An arginine on a loop between two helices marked the site on this target, an Actinomycetota protein containing an RNA polymerase sigma factor 70 region 4 type 2 domain.

Target sequence: MQNREFDLDVTFDEGDPDLSGYSEQSIRAEIEKLPDAIKPVAQGVLLEKRTMSDVSQALGLRQAELVNRLHRAKLAIAEALGNH

Starting minibinder, 93 residues: SKEEEELLKKIRWNFENVEYSKEKIENPELSDEEFKLLLKSIKILLKDMEEQKEKLKKFGLYKEAEEAERKMKELKERARKAFEEWKRRKRSQ

Folding the sequences together gives this model.
């Protein structure tokens, strides 16, 4: 197998919605409405622009779970803003 | 130093993330979405660890840097094997 096919630079970003079309104010407002299970992840990564490693350590959350929760947060924000 | 202590905490936390990810990537019950998200998290983890490894060397913490390299290689190989098996299953469907 070529390194390029295994290469972790191959992106698996499909499924993450693009939030760039929404204002920061709108995104912030939707983050405040998120369930407690995913809100701190969205606050740290999307608002505070912290690295995954820093947020993972600060929350005591395995990075694999952090990535999962961030995905769910983005979906929730996009659904809320896209229905308005 | 305080900077060194924080770096050691970060890399030790990431050693735990490596072990967790190694166990999880071999779970046959992962959905395709879960598998893809896990590979994404592994990519991020390995990138962060590469930066941390270089900082460990700068502080002269060579044993810790060597351990980081070993864990990174092990995770890369485990992820490669899991990705090849996942591709094989997709071709068989």
């Amino acid at each position: 197998m070529q390194n390029r096919e295994f290469d972790l630079d191959v992106t698996f970003d499909e499924g993450d919605p693009d939030l760039s079309g929404y204002s920061e104010q709108s995104i912030r407002a939707e983050i405040e409405k998120l369930p407690d299970a995913i809100k701190p992840v969205a606050q740290g990564v999307l608002l505070e622009k912290r690295t995954m490693s820093d947020v993972s350590q600060a929350l005591g959350l395995r990075q694999a779970e952090l990535v999962n929760r961030l995905h769910r947060a983005k979906l929730a924000i996009a659904e809320a803003l896209g229905n308005h | 130093s305080k900077e060194e202590e924080e770096l050691l905490k970060k890399i030790r936390w990431n050693f735990e993330n490596v072990e967790y990810s190694k166990e999880k990537i071999e779970n046959p019950e992962l959905s395709d979405e879960e598998f893809k998200l896990l590979l994404k998290s592994i990519k991020i983890l390995l990138k962060d660890m590469e930066e941390q490894k270089e900082k460990l060397k700068k502080f002269g913490l060579y044993k810790e840097a060597e351990e980081a390299e070993r864990k990174m290689k092990e995770l890369k190989e485990r992820a490669r094997k899991a990705f090849e098996e996942w591709k094989r299953r997709k071709r068989s469907q």

The binder's first helix lay against that arginine, Arg62. Its second crossed target Met52, Val67 and His71, and its third reached target Phe6. All structures and binding outcomes were computed, not measured.

Trial 1 combined N17D and D48S. Binder Asn17 had hydrogen-bonded to the backbone of target Gln63, while Asp48 grazed target Ser53 and Gln63. I'd call the pair a predicted winner, and it became the current lead. Asp17 kept the backbone bond and added a salt bridge to target Arg62, while Ser48 hydrogen-bonded to Ser53. Either polar pairing could have helped.

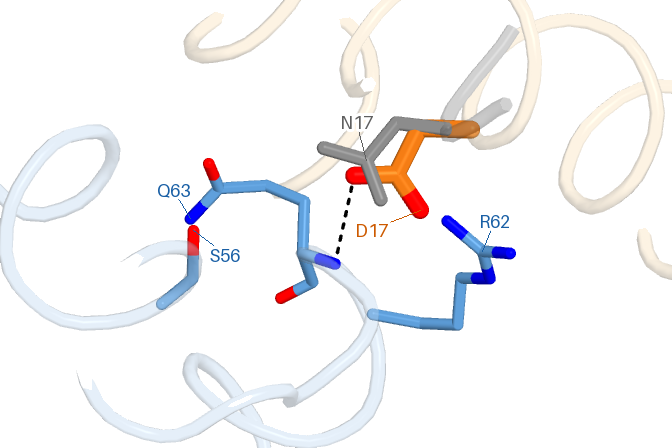
N17D beside target Arg62 and Gln63, with the old side chain gray, the new orange and the target blue. Throughout, dashed lines are the polar contacts of just the one model drawn; the text goes by what most predictions agree on, which may be fewer bonds.

Trial 2 made L37Y and R80V, where leucine had touched target Val67 and His71, and arginine target Phe6. The binder's modelled hold was weaker. Tyr37 hydrogen-bonded to His71 but left Val67, and binder Glu33 lost its His71 bond; Val80 still met Phe6. Poorer nonpolar packing may have been the cost.

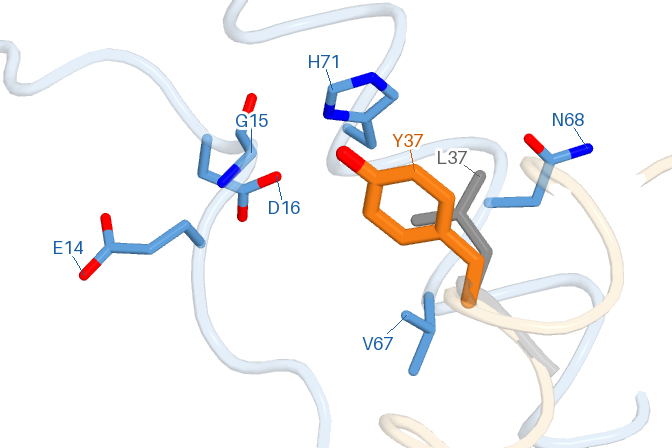
L37Y near target Val67 and His71.

Trial 3 paired W13Y with E16K. The tryptophan had rested against target Gln57, Gly60 and Arg62, and the glutamate had salt-bridged Arg62. Predicted engagement persisted about unchanged, and the current lead stayed. Tyr13 hydrogen-bonded to target Arg62 and the Ser56 and Leu61 backbones, perhaps offsetting the lost bridge.

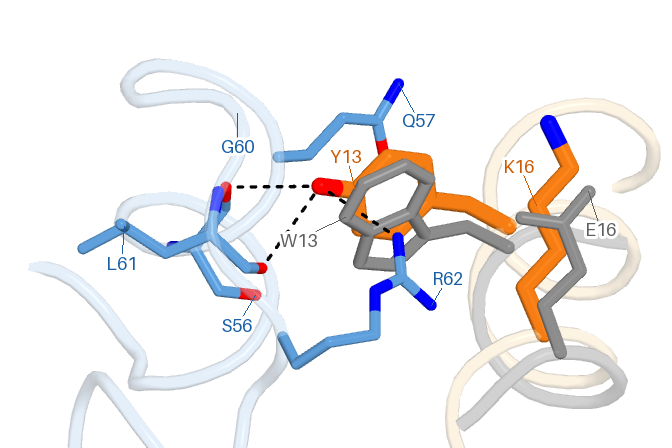
W13Y and E16K near target Ser56, Leu61 and Arg62.

Trial 4 changed the same tryptophan with W13F and added K47D, at a position without steady target contact. Computed affinity hardly moved, and neither was kept. Phe13 covered the same target residues plus Ser56, and Asp47 stayed unengaged, suggesting that a smaller aromatic ring sufficed.

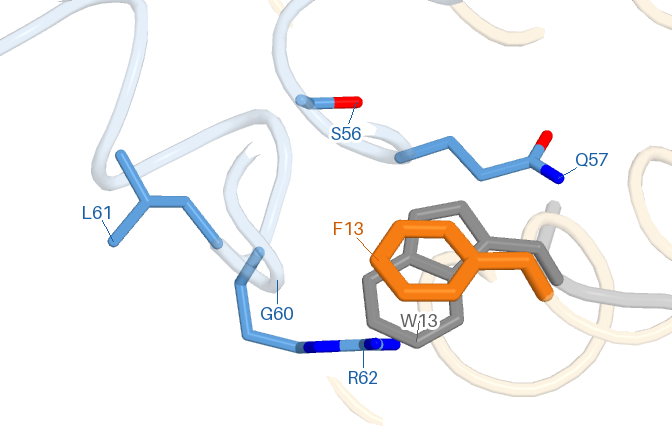
W13F near target Gln57, Gly60 and Arg62.

Trial 5 tried W13Q, again at the tryptophan, with I44L, where isoleucine had touched target Met52 and Gln63. I'd call this a heavy loser for predicted binding. The variant could not be placed reliably; losing the ring, changing the branching at 44, or both may have spoiled the fit.

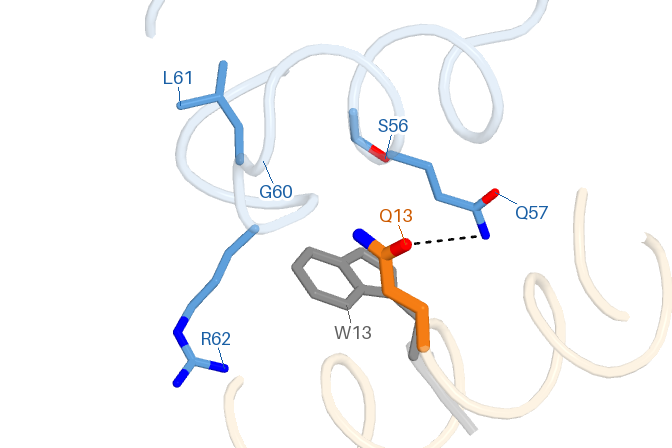
W13Q near target Gln57 and Arg62.

Trial 6 introduced L38H and R80E. The leucine had only brushed target Ala64, and the arginine had leaned on target Phe6. The predicted hold was far weaker. No dependable complex emerged to explain it, though a polar residue at 38 or the charge reversal might have unsettled the binder's helices.

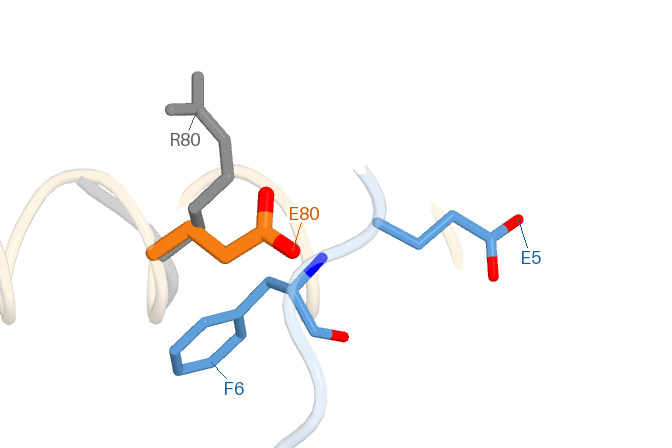
R80E, laid onto the earlier design's pose, near target Glu5 and Phe6.

Trial 7 made D17E, at the aspartate engaging target Arg62 and Gln63, and F35L, at a position with no lasting target contact. Modelled engagement waned sharply. Glu17 retained the salt bridge and backbone bond, and Leu35 stayed off the target, so the contacts did not explain the drop.

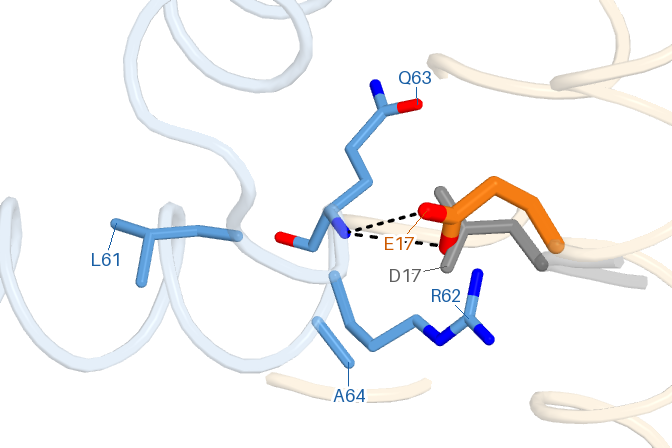
D17E near target Arg62 and Gln63.

Trial 8 replaced both acids bridging target Arg62, through E16D and D17S. Expected affinity moved downward. Binder Asp16 kept its bridge, but Ser17 held only the bond to the target's Gln63 backbone. Reduced contact with the arginine was a plausible cause.

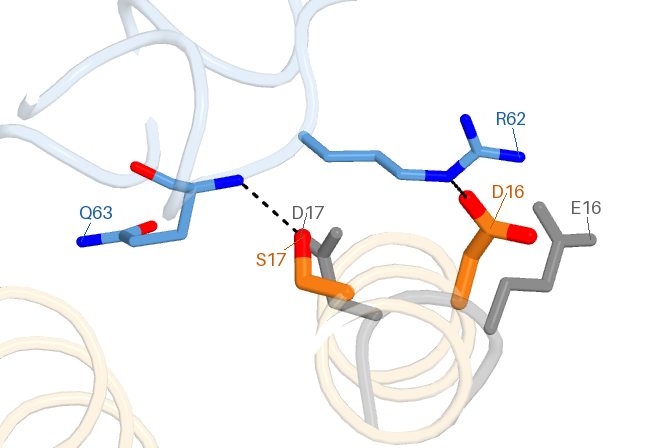
D17S and E16D near target Arg62 and Gln63.

Trial 9 combined S41A and I44V. The serine had sat against target Gln63, Ala64 and Val67, the isoleucine against Met52 and Gln63. I'd call these a computed winner, and both entered the current lead. Ala41 kept the same neighbours and Val44 also reached target Ser53, although binder Asp17 lost its salt bridge. Small, nonpolar and helix-favoring, alanine may have suited this close approach, but its effect was not isolated.

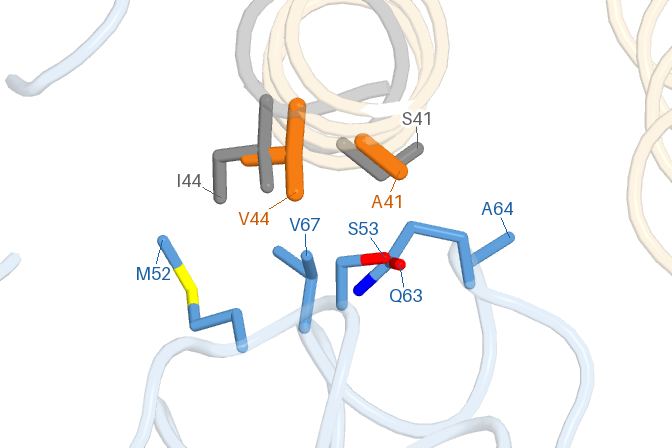
S41A and I44V near target Met52, Gln63 and Val67.

Trial 10 made N14Q and E33L, at residues that had hydrogen-bonded to target Gln57 and His71, respectively. The predicted hold was stronger, and both replacements were carried forward. Gln14 merely skimmed target Ser53, Leu33 lay against His71, and binder Lys10 gained a salt bridge to target Asp54. Nonpolar cover for the histidine ring, or that bridge, may have outweighed the lost bonds.

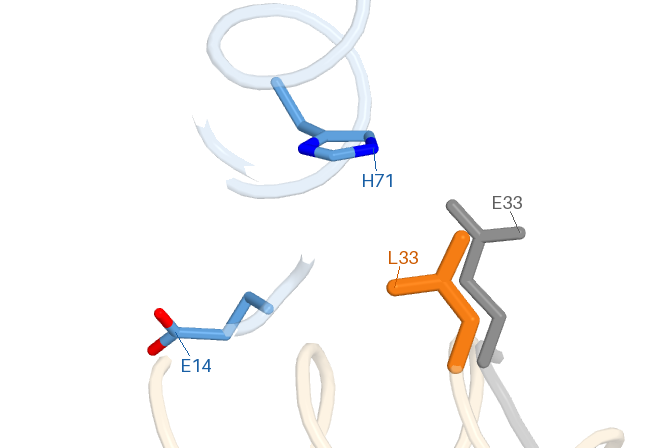
E33L near target Glu14 and His71.

Trial 11 paired E16D with V44L. The glutamate had bridged target Arg62, and the valine had touched target Met52 and Gln63. Computed engagement waned. The bridge survived, but Leu44 met only Met52. As in trial 5, leucine may have fitted less well than a beta-branched residue, though E16D had also appeared in an earlier loss.

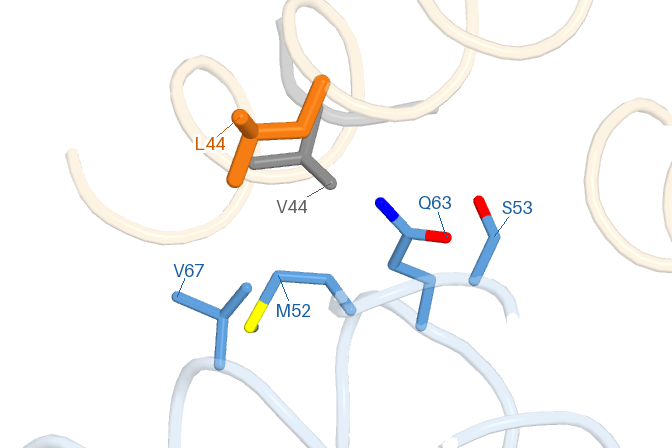
V44L near target Met52 and Gln63.

Trial 12 tried D17N and F83I. The aspartate had contacted target Arg62 and Gln63; the phenylalanine by then had no steady target partner. Predicted affinity moved steeply downward. Asn17 kept the backbone bond and Ile83 reached target Leu8 and Val10, while binder Ala79 left target Phe6. Lost charge beside Arg62 or a shifted third helix could have been responsible.

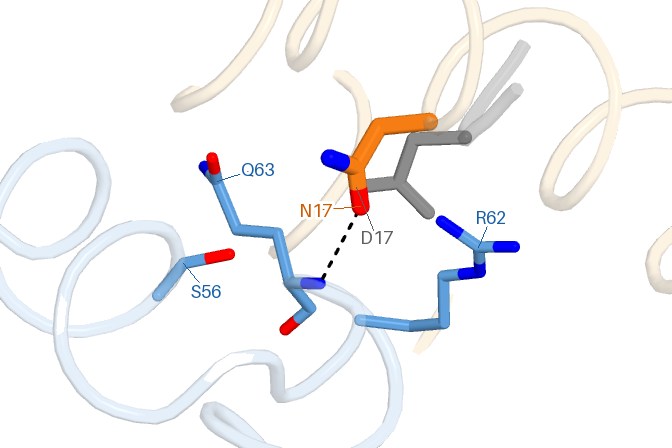
D17N near target Arg62 and Gln63.

Trial 13 introduced L37E and A41L. The leucine had covered target Val67 and His71, the alanine Gln63, Ala64 and Val67. I'd call the pair a predicted loser by a wide margin. No trustworthy arrangement was found, possibly because a charge met a nonpolar patch or added bulk forced the helices apart.

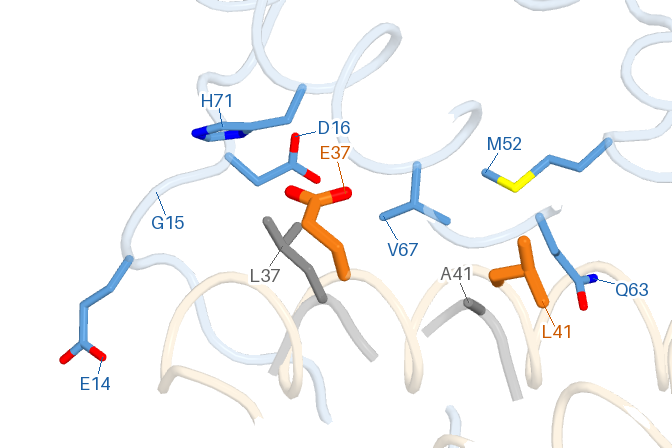
L37E and A41L near target Gln63, Val67 and His71.

Trial 14 made Y20H and R80K, where tyrosine had touched target Arg62, and arginine target Glu5 and Phe6. The modelled hold was essentially unchanged, so the current lead stood. His20 still met Arg62 and Lys80 still met Phe6, suggesting that another ring and another long cation could serve.

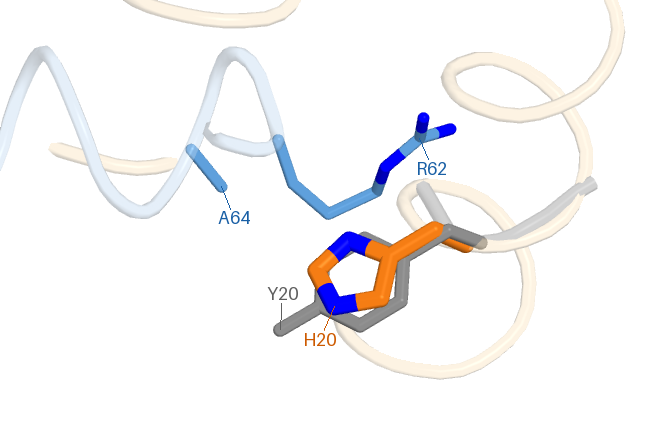
Y20H near target Arg62 and Ala64.

Trial 15 combined E16Q, at the bridge to target Arg62, with A41H, at the alanine facing target Gln63, Ala64 and Val67. Predicted engagement waned greatly. The binder's placement was uncertain, but crowding at 41 seemed the likelier cause, since trial 3 had given up that bridge without net harm.

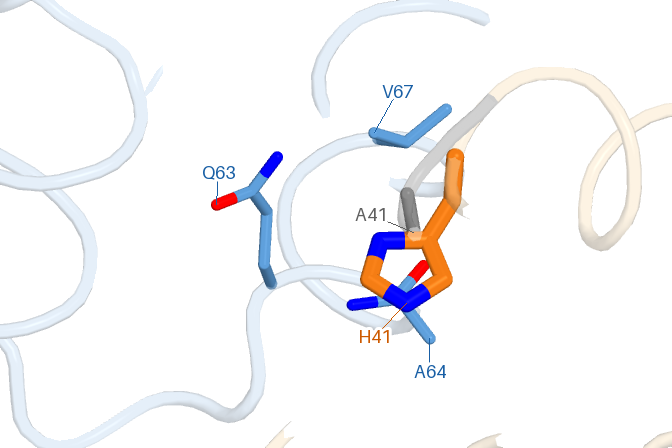
A41H near target Gln63, Ala64 and Val67.

Trial 16 tried W13R and A79M. The tryptophan had spanned target Gln57, Gly60, Leu61 and Arg62, and the alanine had touched target Phe6. Computed affinity moved far downward. Arg13 hydrogen-bonded to the loop's backbone but put positive charge beside Arg62, while Met79 traded Phe6 for target Leu8. Repulsion probably contributed.

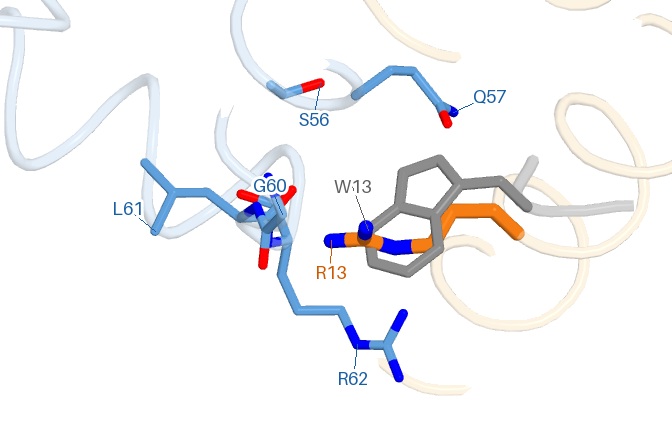
W13R near target Gly60, Leu61 and Arg62.

Trial 17 made L33K, at the leucine on target His71, and A41N, at the alanine against target Gln63, Ala64 and Val67. I'd call this a severe loser for predicted binding. No reliable binding geometry emerged. Extra bulk at 41 was again a suspect, though the lysine's charge may also have hurt.

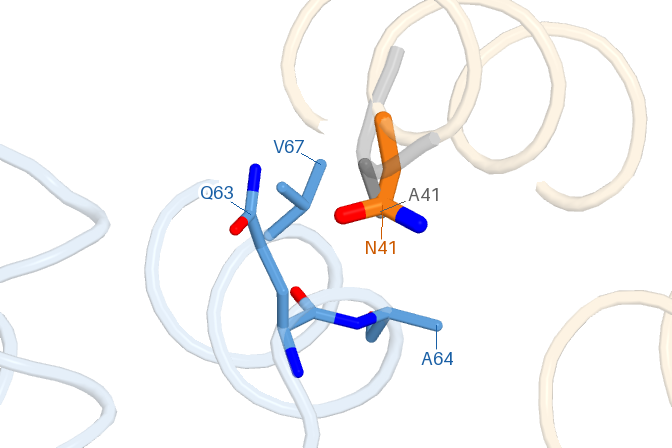
A41N near target Gln63, Ala64 and Val67.

The best design came from trial 10 and carried N14Q, D48S, N17D, E33L, S41A and I44V. It was predicted to bind far better than the start, with a confidently modelled interface.

Final sequence: SKEEEELLKKIRWQFEDVEYSKEKIENPELSDLEFKLLLKAIKVLLKSMEEQKEKLKKFGLYKEAEEAERKMKELKERARKAFEEWKRRKRSQ

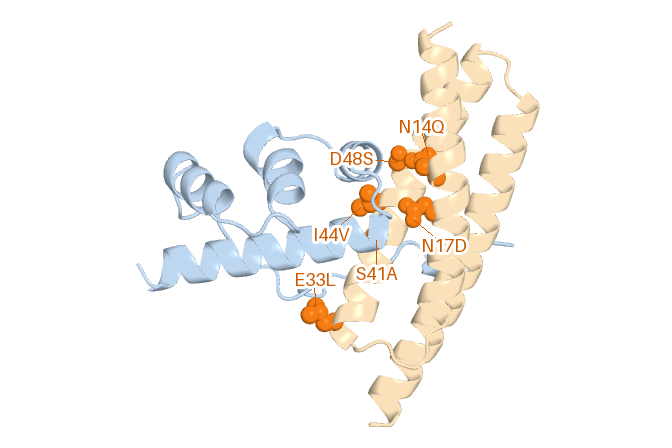
The final complex, with the target pale blue, the binder pale orange and the changed side chains as orange spheres.

Because replacements came in pairs, preferences at single positions remained inferences. Around the target's Arg62 loop, the predictions favored an aromatic residue at binder position 13, aspartate at 17 and a ring at 20, with glutamate at 16 supplying a salt bridge that was apparently expendable. On the second helix they favored leucines at 33 and 37 against target His71 and Val67, alanine at 41, valine at 44 against target Met52, and serine at 48 for target Ser53. Binder Lys10 and Lys40 paired with target Asp54 and Asp16, while binder Ala79 and a long cation at 80 covered target Phe6. The predictions disfavored variants with glutamine or arginine at 13, tyrosine or glutamate at 37, leucine at 44 and, most consistently, a bulky side chain at 41.